The challenge at this site on a LytTR family transcriptional regulator is to cover a largely nonpolar surface while accommodating the polar groups scattered across it. Leucine, proline and phenylalanine side chains lie among exposed backbone groups and positively charged residues, and a polar group that loses its water generally needs a new partner.

Target sequence: MNTPQSLPSLCPPIFLRIGDRKEAVSLMQIVRFQSERNYTRVYLTDGRQVLMAKTLGAFERLLPSSFVRIHRSHLVNHSFISHWVDSPLKNTLVLTNGQVLTIANRRIKEFTEMNHRLRHKA

The starting binder is a helical minibinder of 90 residues: SEEEFLEELGKNFLRAILLNGLMDEEGEFFGNLTFEELKKLSEEEFQEVLLSALEKYRPGYPEITEEQWELVKKGMNKSIPYYLEIIKNQ

Modelled complex:
Amino acid sequence: MNTPQSLPSLCPPIFLRIGDRKEAVSLMQIVRFQSERNYTRVYLTDGRQVLMAKTLGAFERLLPSSFVRIHRSHLVNHSFISHWVDSPLKNTLVLTNGQVLTIANRRIKEFTEMNHRLRHKA
Amino acid sequence: SEEEFLEELGKNFLRAILLNGLMDEEGEFFGNLTFEELKKLSEEEFQEVLLSALEKYRPGYPEITEEQWELVKKGMNKSIPYYLEIIKNQ
């Protein structure tokens, strides 16, 4: 796909309320979403977190395929995956910021296939 | 092509608009409509709300000409049936 000169990126900002202000945030600045009972916590690249009263699934269905569901509690931006560790006892995902997350056993096949597609498209 | 790029941008604007609506508990982004109320609109009403919301982004993209902006709108509108189905099933 051709990208014309002088045009913006394909990633329009979303506006998050952080404290008493709304801030423009690119999806590229979101590391991951984590389910916490009736809430979802959004992790930003600068270390800030935003708590929202929405389900993880609601975000998953709207976000681009670069956000991958690895666990019932974790939806992760593929751009921030460093590597994963595949062991007989546990599958873990290591993020570029050093955080370690569990990949649910039933999602390992889907994650592996999704990861290959995203890497080959890049 | 430039047309394909701008239409894809329109789809990405629709996604951003819906994410903002999902995240906005006060409903200010949709003219006082909540996300749940948005899900109950007809497709024509949905399109009208989305076009109004899209115009809020317009000042941030002075580099896009009016002709190019029409392609952005076209891309957004083509994506409406898909995203309307997604949000109504939540």

No binding is measured here; every structure and outcome is a computer prediction.

At the start, the binder's first helix runs from the target's N-terminal loop (L7 to P13), past a strand (I14 to L16), to a helix carrying target L62. Each step makes swaps in the binder and compares the result with the reference, the best design so far.

Is L6M/Q68L likely to harm binding? No, it is likely neutral, and the reference stays. Binder L6 and Q68 only graze target L7, and neither replacement keeps a steady contact, so there is probably little to lose. Binder E8 and I64 also let go of the target's loop, while binder A16 gains target P12.

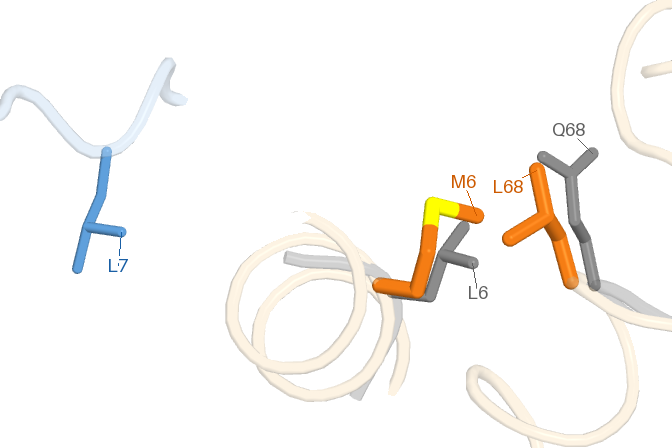
L6M/Q68L near target L7, with old side chains in gray, new ones in orange and target residues in blue. Dashes in these pictures mark polar contacts in a single prediction; the discussion ignores those that don't recur across predictions.

Is binding worse or better with R15N/I86L? Worse, by prediction, so the pair is dropped. Binder R15, in the first helix, hydrogen-bonds to the backbone of target L62 and lies along L62, L63 and P64. The shorter asparagine keeps the bond but loses that packing, a plausible cost. In the fourth helix, binder L86 trades isoleucine's packing against target R61 for a backbone hydrogen bond.

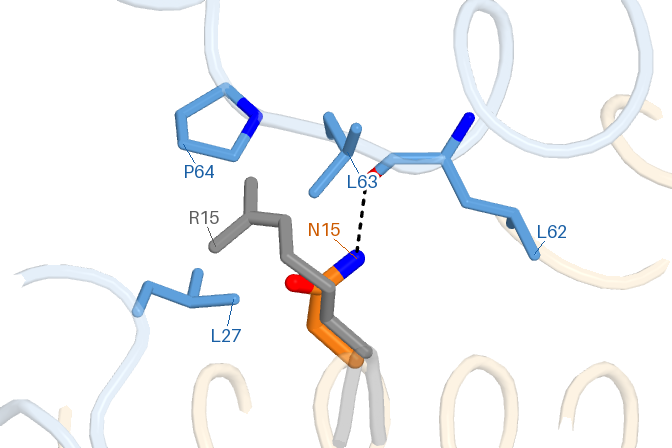
R15N with target L27, L62, L63 and P64.

Is R15E/D24G a good idea or a bad one? A bad one: predicted binding drops, and the reference stands. Glutamate cannot donate arginine's hydrogen bond and only brushes target P64, while binder Y83 loses target L62. Binder loop position 24 is marginal before and after, skimming target K22 and then F15, so position 15 is the likelier cause.

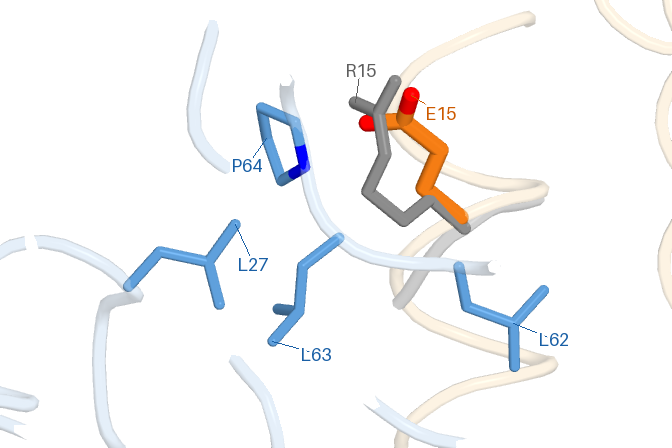
R15E beside target L62, L63 and P64.

How does E8D/Q90L affect recognition of the target? It looks essentially the same in the model, and neither swap is kept. The shorter binder D8 no longer reaches target L10. At the binder's C-terminus, leucine adds target L62 to glutamine's contacts with A58 and R61. That gain may offset the losses, which include some packing elsewhere along the first helix.

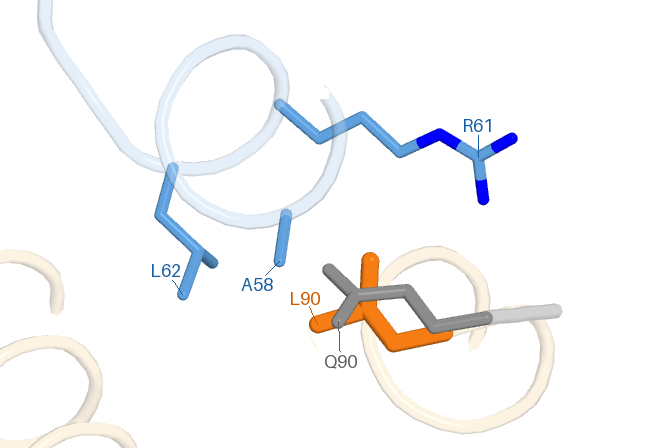
Q90L with target A58, R61 and L62.

Could I64E/Y83E give the binder a tighter hold? No, a looser hold is predicted, and both are discarded. Binder loop position 64 shifts from target P8 to S6 and L7. In the fourth helix, binder E83 forms a salt bridge with target R61 where tyrosine rested against L62, and binder R15 loses its hydrogen bond. The new charge pair apparently cannot repay these losses.

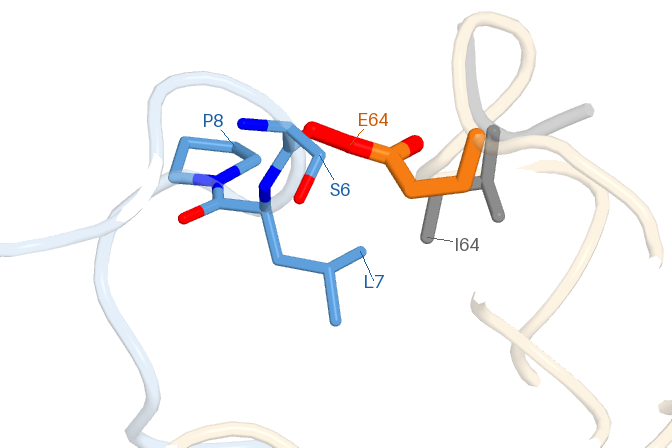
I64E near target S6, L7 and P8.

Is L18Q/N20D an improvement or a regression? A large predicted regression, so it goes no further. In the reference, binder L18 covers target L62, while binder N20 touches target I14 and hydrogen-bonds to the backbone of F15. The variant cannot be placed reliably on the target, so its contacts are unknown. A polar amide against leucine, or a negative charge facing backbone, could each be responsible.

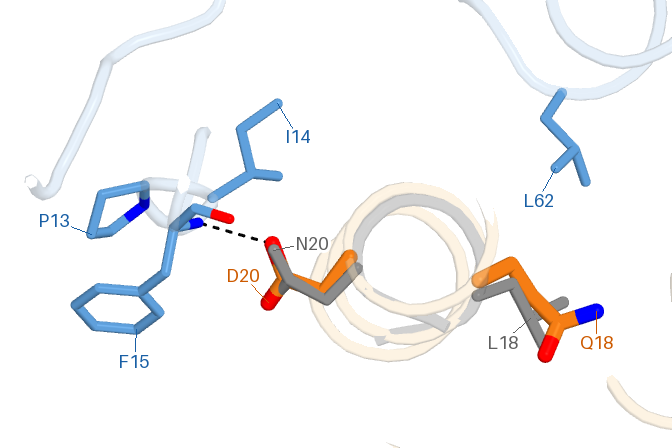
L18Q/N20D with target P13, I14, F15 and L62.

Is K39A/S79Y likely to be harmful to binding? No, it is likely beneficial, and the variant becomes the reference. These positions, in the binder's second and fourth helices, have no lasting target contact before or after, and binder E28 even loses its salt bridge with target K22. The contacts do not explain the gain.

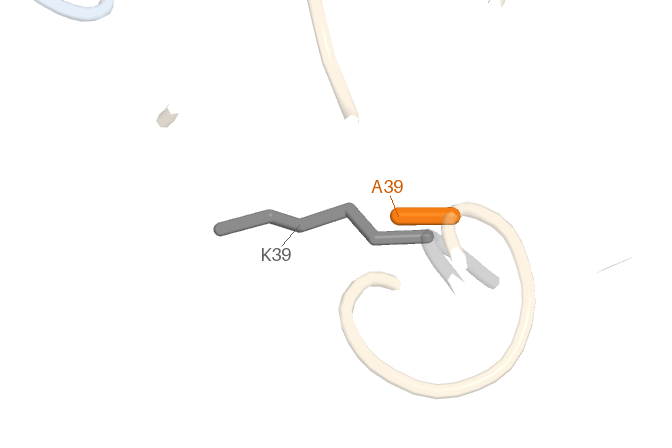
K39A, with no target residue close enough to be drawn.

Does binding get worse or better with L19I/Y57L? It is predicted to get worse, and the pair is set aside. Binder L19 nestles among target I14, L27, L62 and L63; isoleucine, branching nearer the backbone, misses L27. Binder Y57, in the third helix, rests on target P13 and hydrogen-bonds to its backbone, and leucine does neither. Both losses may matter, although binder N20 picks up a bond to that backbone.

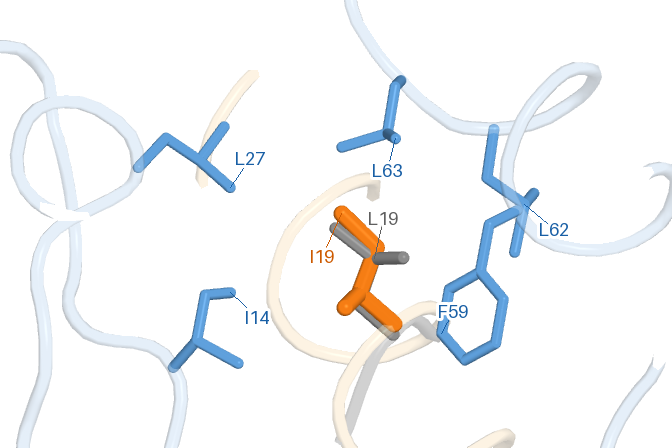
L19I among target I14, L27, F59, L62 and L63.

What about E2R/E8M: good idea or bad? Neither, really. Predicted binding holds steady, and so does the reference. Early in the first helix, binder E2 skims target L7 and binder E8 leans on target L10, while their replacements settle against nothing. Position 8 has now lost its contact as both aspartate and methionine without a net penalty, suggesting it is peripheral.

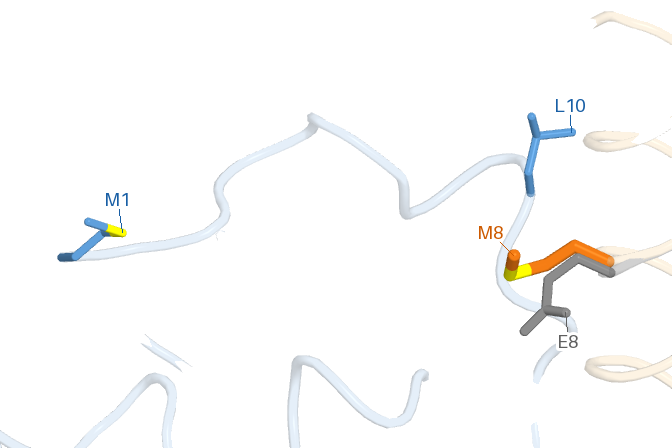
E8M near target M1 and L10.

What does L9M/R15V do to recognition of the target? Recognition suffers in the prediction, so neither is retained. Binder M9 keeps target L10 but loses leucine's contact with P12. Binder V15 has no side-chain donor and is short, making only glancing contact with target L62 and P64. The first helix thus seems to loosen in both places.

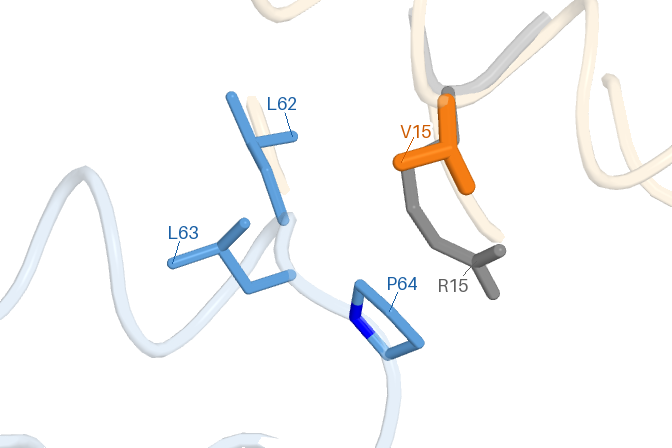
V15 replacing binder R15 beside target L62, L63 and P64.

Could R15M/I64H tighten the hold on the target? No, the modelled hold is looser, and the reference remains. Binder M15 is long enough to lie against target L27, L63 and P64, but makes no hydrogen bond to L62. This hints that packing alone cannot replace arginine, though binder H64 also gives up isoleucine's contact with target P8.

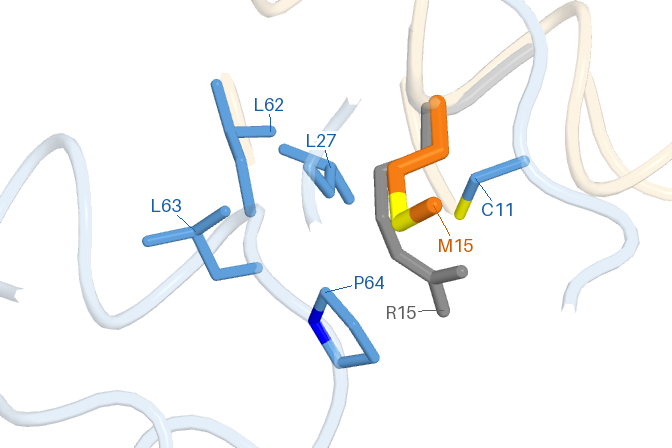
R15M with target L27, L62, L63 and P64.

Is L51Q/Y83F an improvement or a regression over the reference? A predicted improvement, and it becomes the new reference. Binder position 51, in the third helix, has no steady target contact with either residue. Binder F83 meets target L62 just as tyrosine does. Shedding the hydroxyl may suit this nonpolar neighbor, but the contacts are unchanged and neither swap can be credited alone.

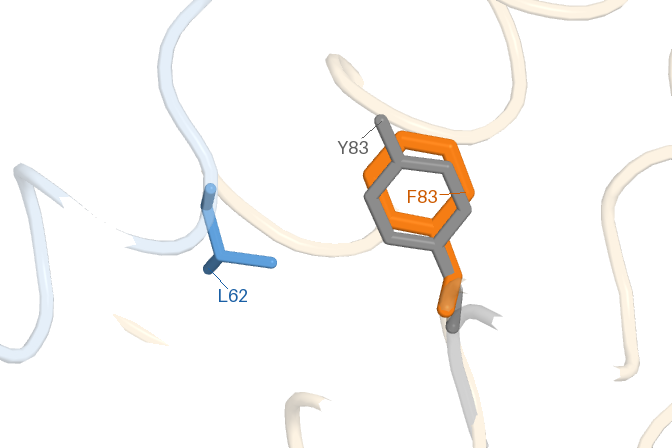
Y83F beside target L62.

Is N20T/L50M likely to hurt binding? No, it is expected to help, and both swaps carry forward into the reference. Binder T20 preserves the hydrogen bond to the backbone of target F15 and moves its packing from I14 to F15. Threonine's hydroxyl and methyl plausibly suit a spot that is both polar and greasy. Binder position 50, in the third helix, stays out of steady contact, while binder I86 gains target L62.

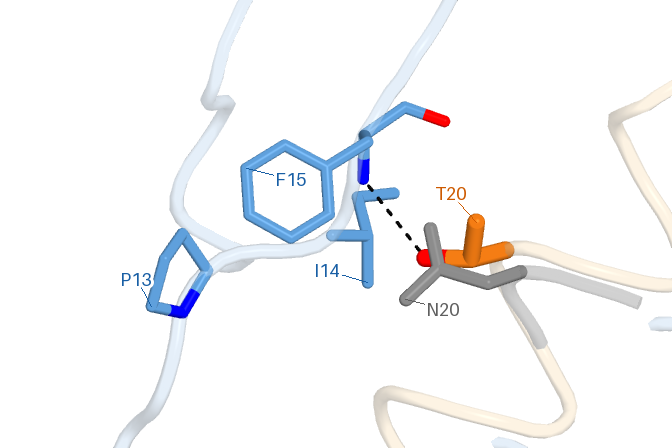
N20T with target P13, I14 and F15.

Is binding worse or better with R15L/T20I? The prediction is worse, and the pair is dropped. Binder L15 still touches target L62 and P64, and binder I20 touches target I14 and F15, but both hydrogen bonds to the target's backbone disappear. Covering backbone groups without partnering them probably costs more than the added hydrocarbon returns.

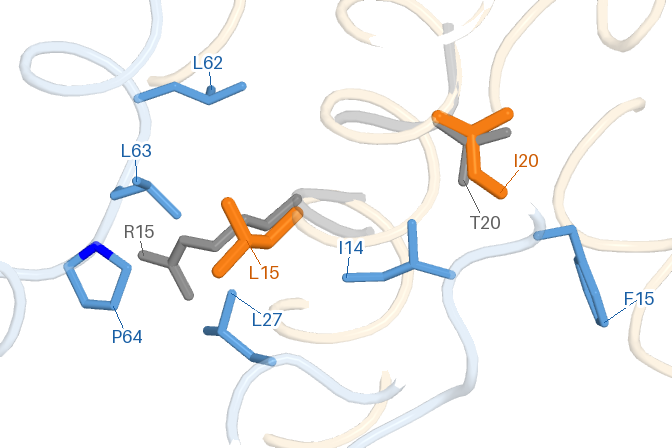
R15L/T20I with target I14, F15, L62, L63 and P64.

E26S/F83M: a good idea for binding, or a bad one? A bad one, as computed affinity falls, and the reference is unchanged. In the loop after the first helix, binder S26 loses glutamate's salt bridge with target R17, and nearby binder E25 trades target M52 and A53 for a salt bridge with K54. Binder M83 still meets target L62, but binder I86 no longer does. Either the loop's rearrangement or the missing ring could be to blame.

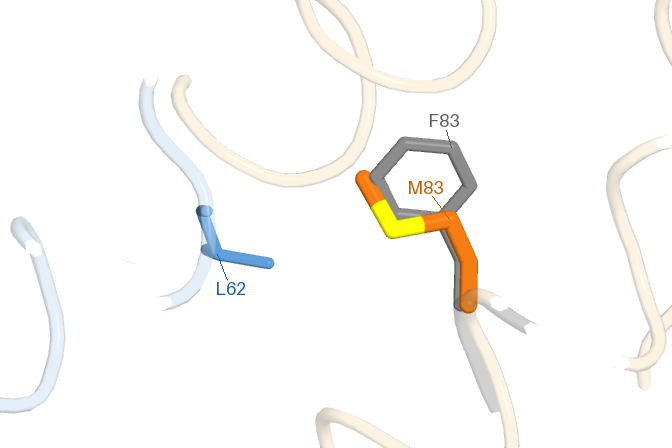
F83M beside target L62.

How does F5W/E28D change recognition of the target? Predicted recognition is about the same, so the reference stays. Binder W5 keeps phenylalanine's contacts with target T3, L7 and L10 and adds a hydrogen bond to the backbone of P8. The shorter binder D28 loses the salt bridges that glutamate makes with target R17 and K22 in this reference. The effects may cancel, or both may be small.

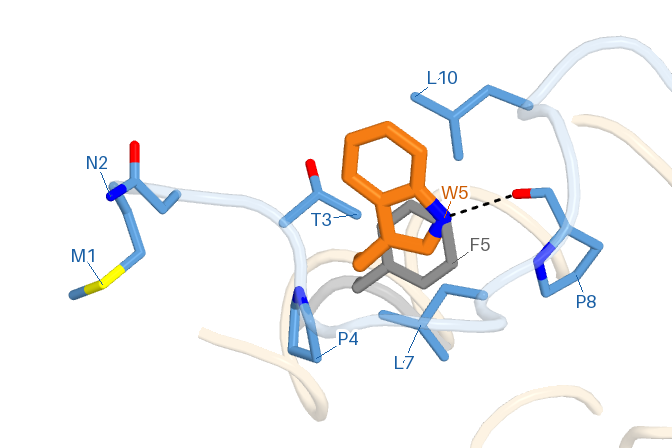
F5W with target T3, L7, P8 and L10.

Could F5R/E25W give a tighter hold? No, the hold is predicted to loosen, and neither swap is kept. Binder R5 only grazes target L10, leaving behind the patch that the aromatic ring covers. Binder W25 finds no steady partner, whereas glutamate lies against target M52 and A53 and hydrogen-bonds to the backbone of A53. Both losses plausibly contribute.

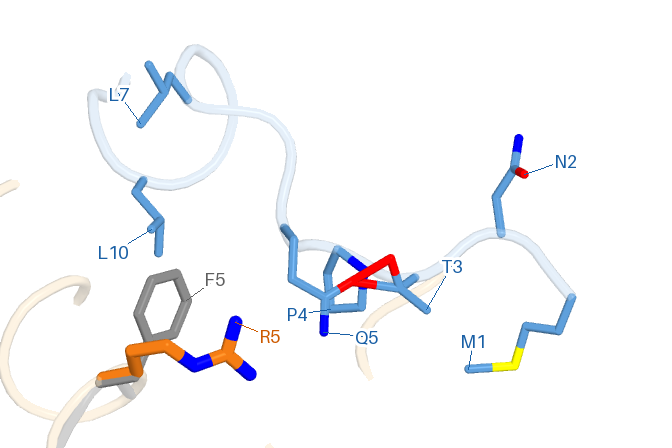
F5R near target T3, L7 and L10.

The best design overall carries N20T/K39A/L50M/L51Q/S79Y/Y83F. It is predicted to bind far better than the start, with a confidently modelled interface: SEEEFLEELGKNFLRAILLTGLMDEEGEFFGNLTFEELAKLSEEEFQEVMQSALEKYRPGYPEITEEQWELVKKGMNKYIPYFLEIIKNQ

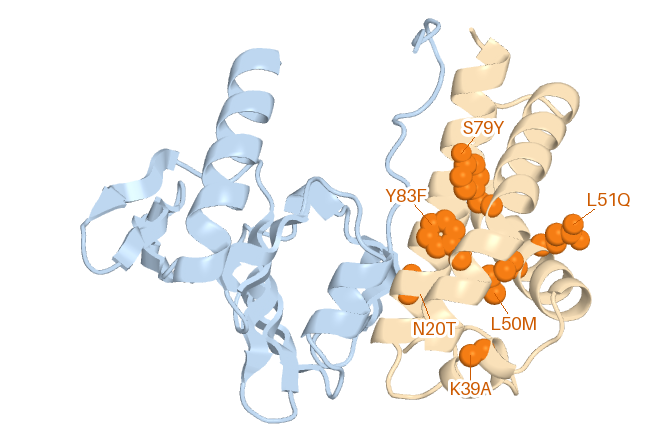
The final complex, with the target in pale blue, the binder in pale orange and side chains that differ from the start as orange spheres.

The predictions favor a nonpolar face on the binder's first helix. Binder L18, L19, L22 and M23 cover the patch around target I14, F59 and L62, while binder L9, F13 and an aromatic residue at position 5 meet the target's N-terminal loop. An aromatic ring at binder position 83, phenylalanine in the best design, also suits target L62.

They also favor hydrogen bonds to the target's backbone, ideally from residues that pack as well: binder R15 to target L62, T20 to F15, Y57 to P13, N12 to L10 and E25 to A53. Every variant replacing binder R15 fares worse, although each carries a second swap. Acidic binder residues 26 and 28 complement target R17 and K22, but the salt bridges from 28 appear dispensable, and binder positions 2, 6, 8 and 68 look tolerant.

The predictions argue against putting charge in place of nonpolar packing at binder positions 5, 64 and 83, against replacing hydrogen-bonding side chains with hydrocarbon at 15, 20 and 57, and most strongly against combining glutamine at 18 with aspartate at 20.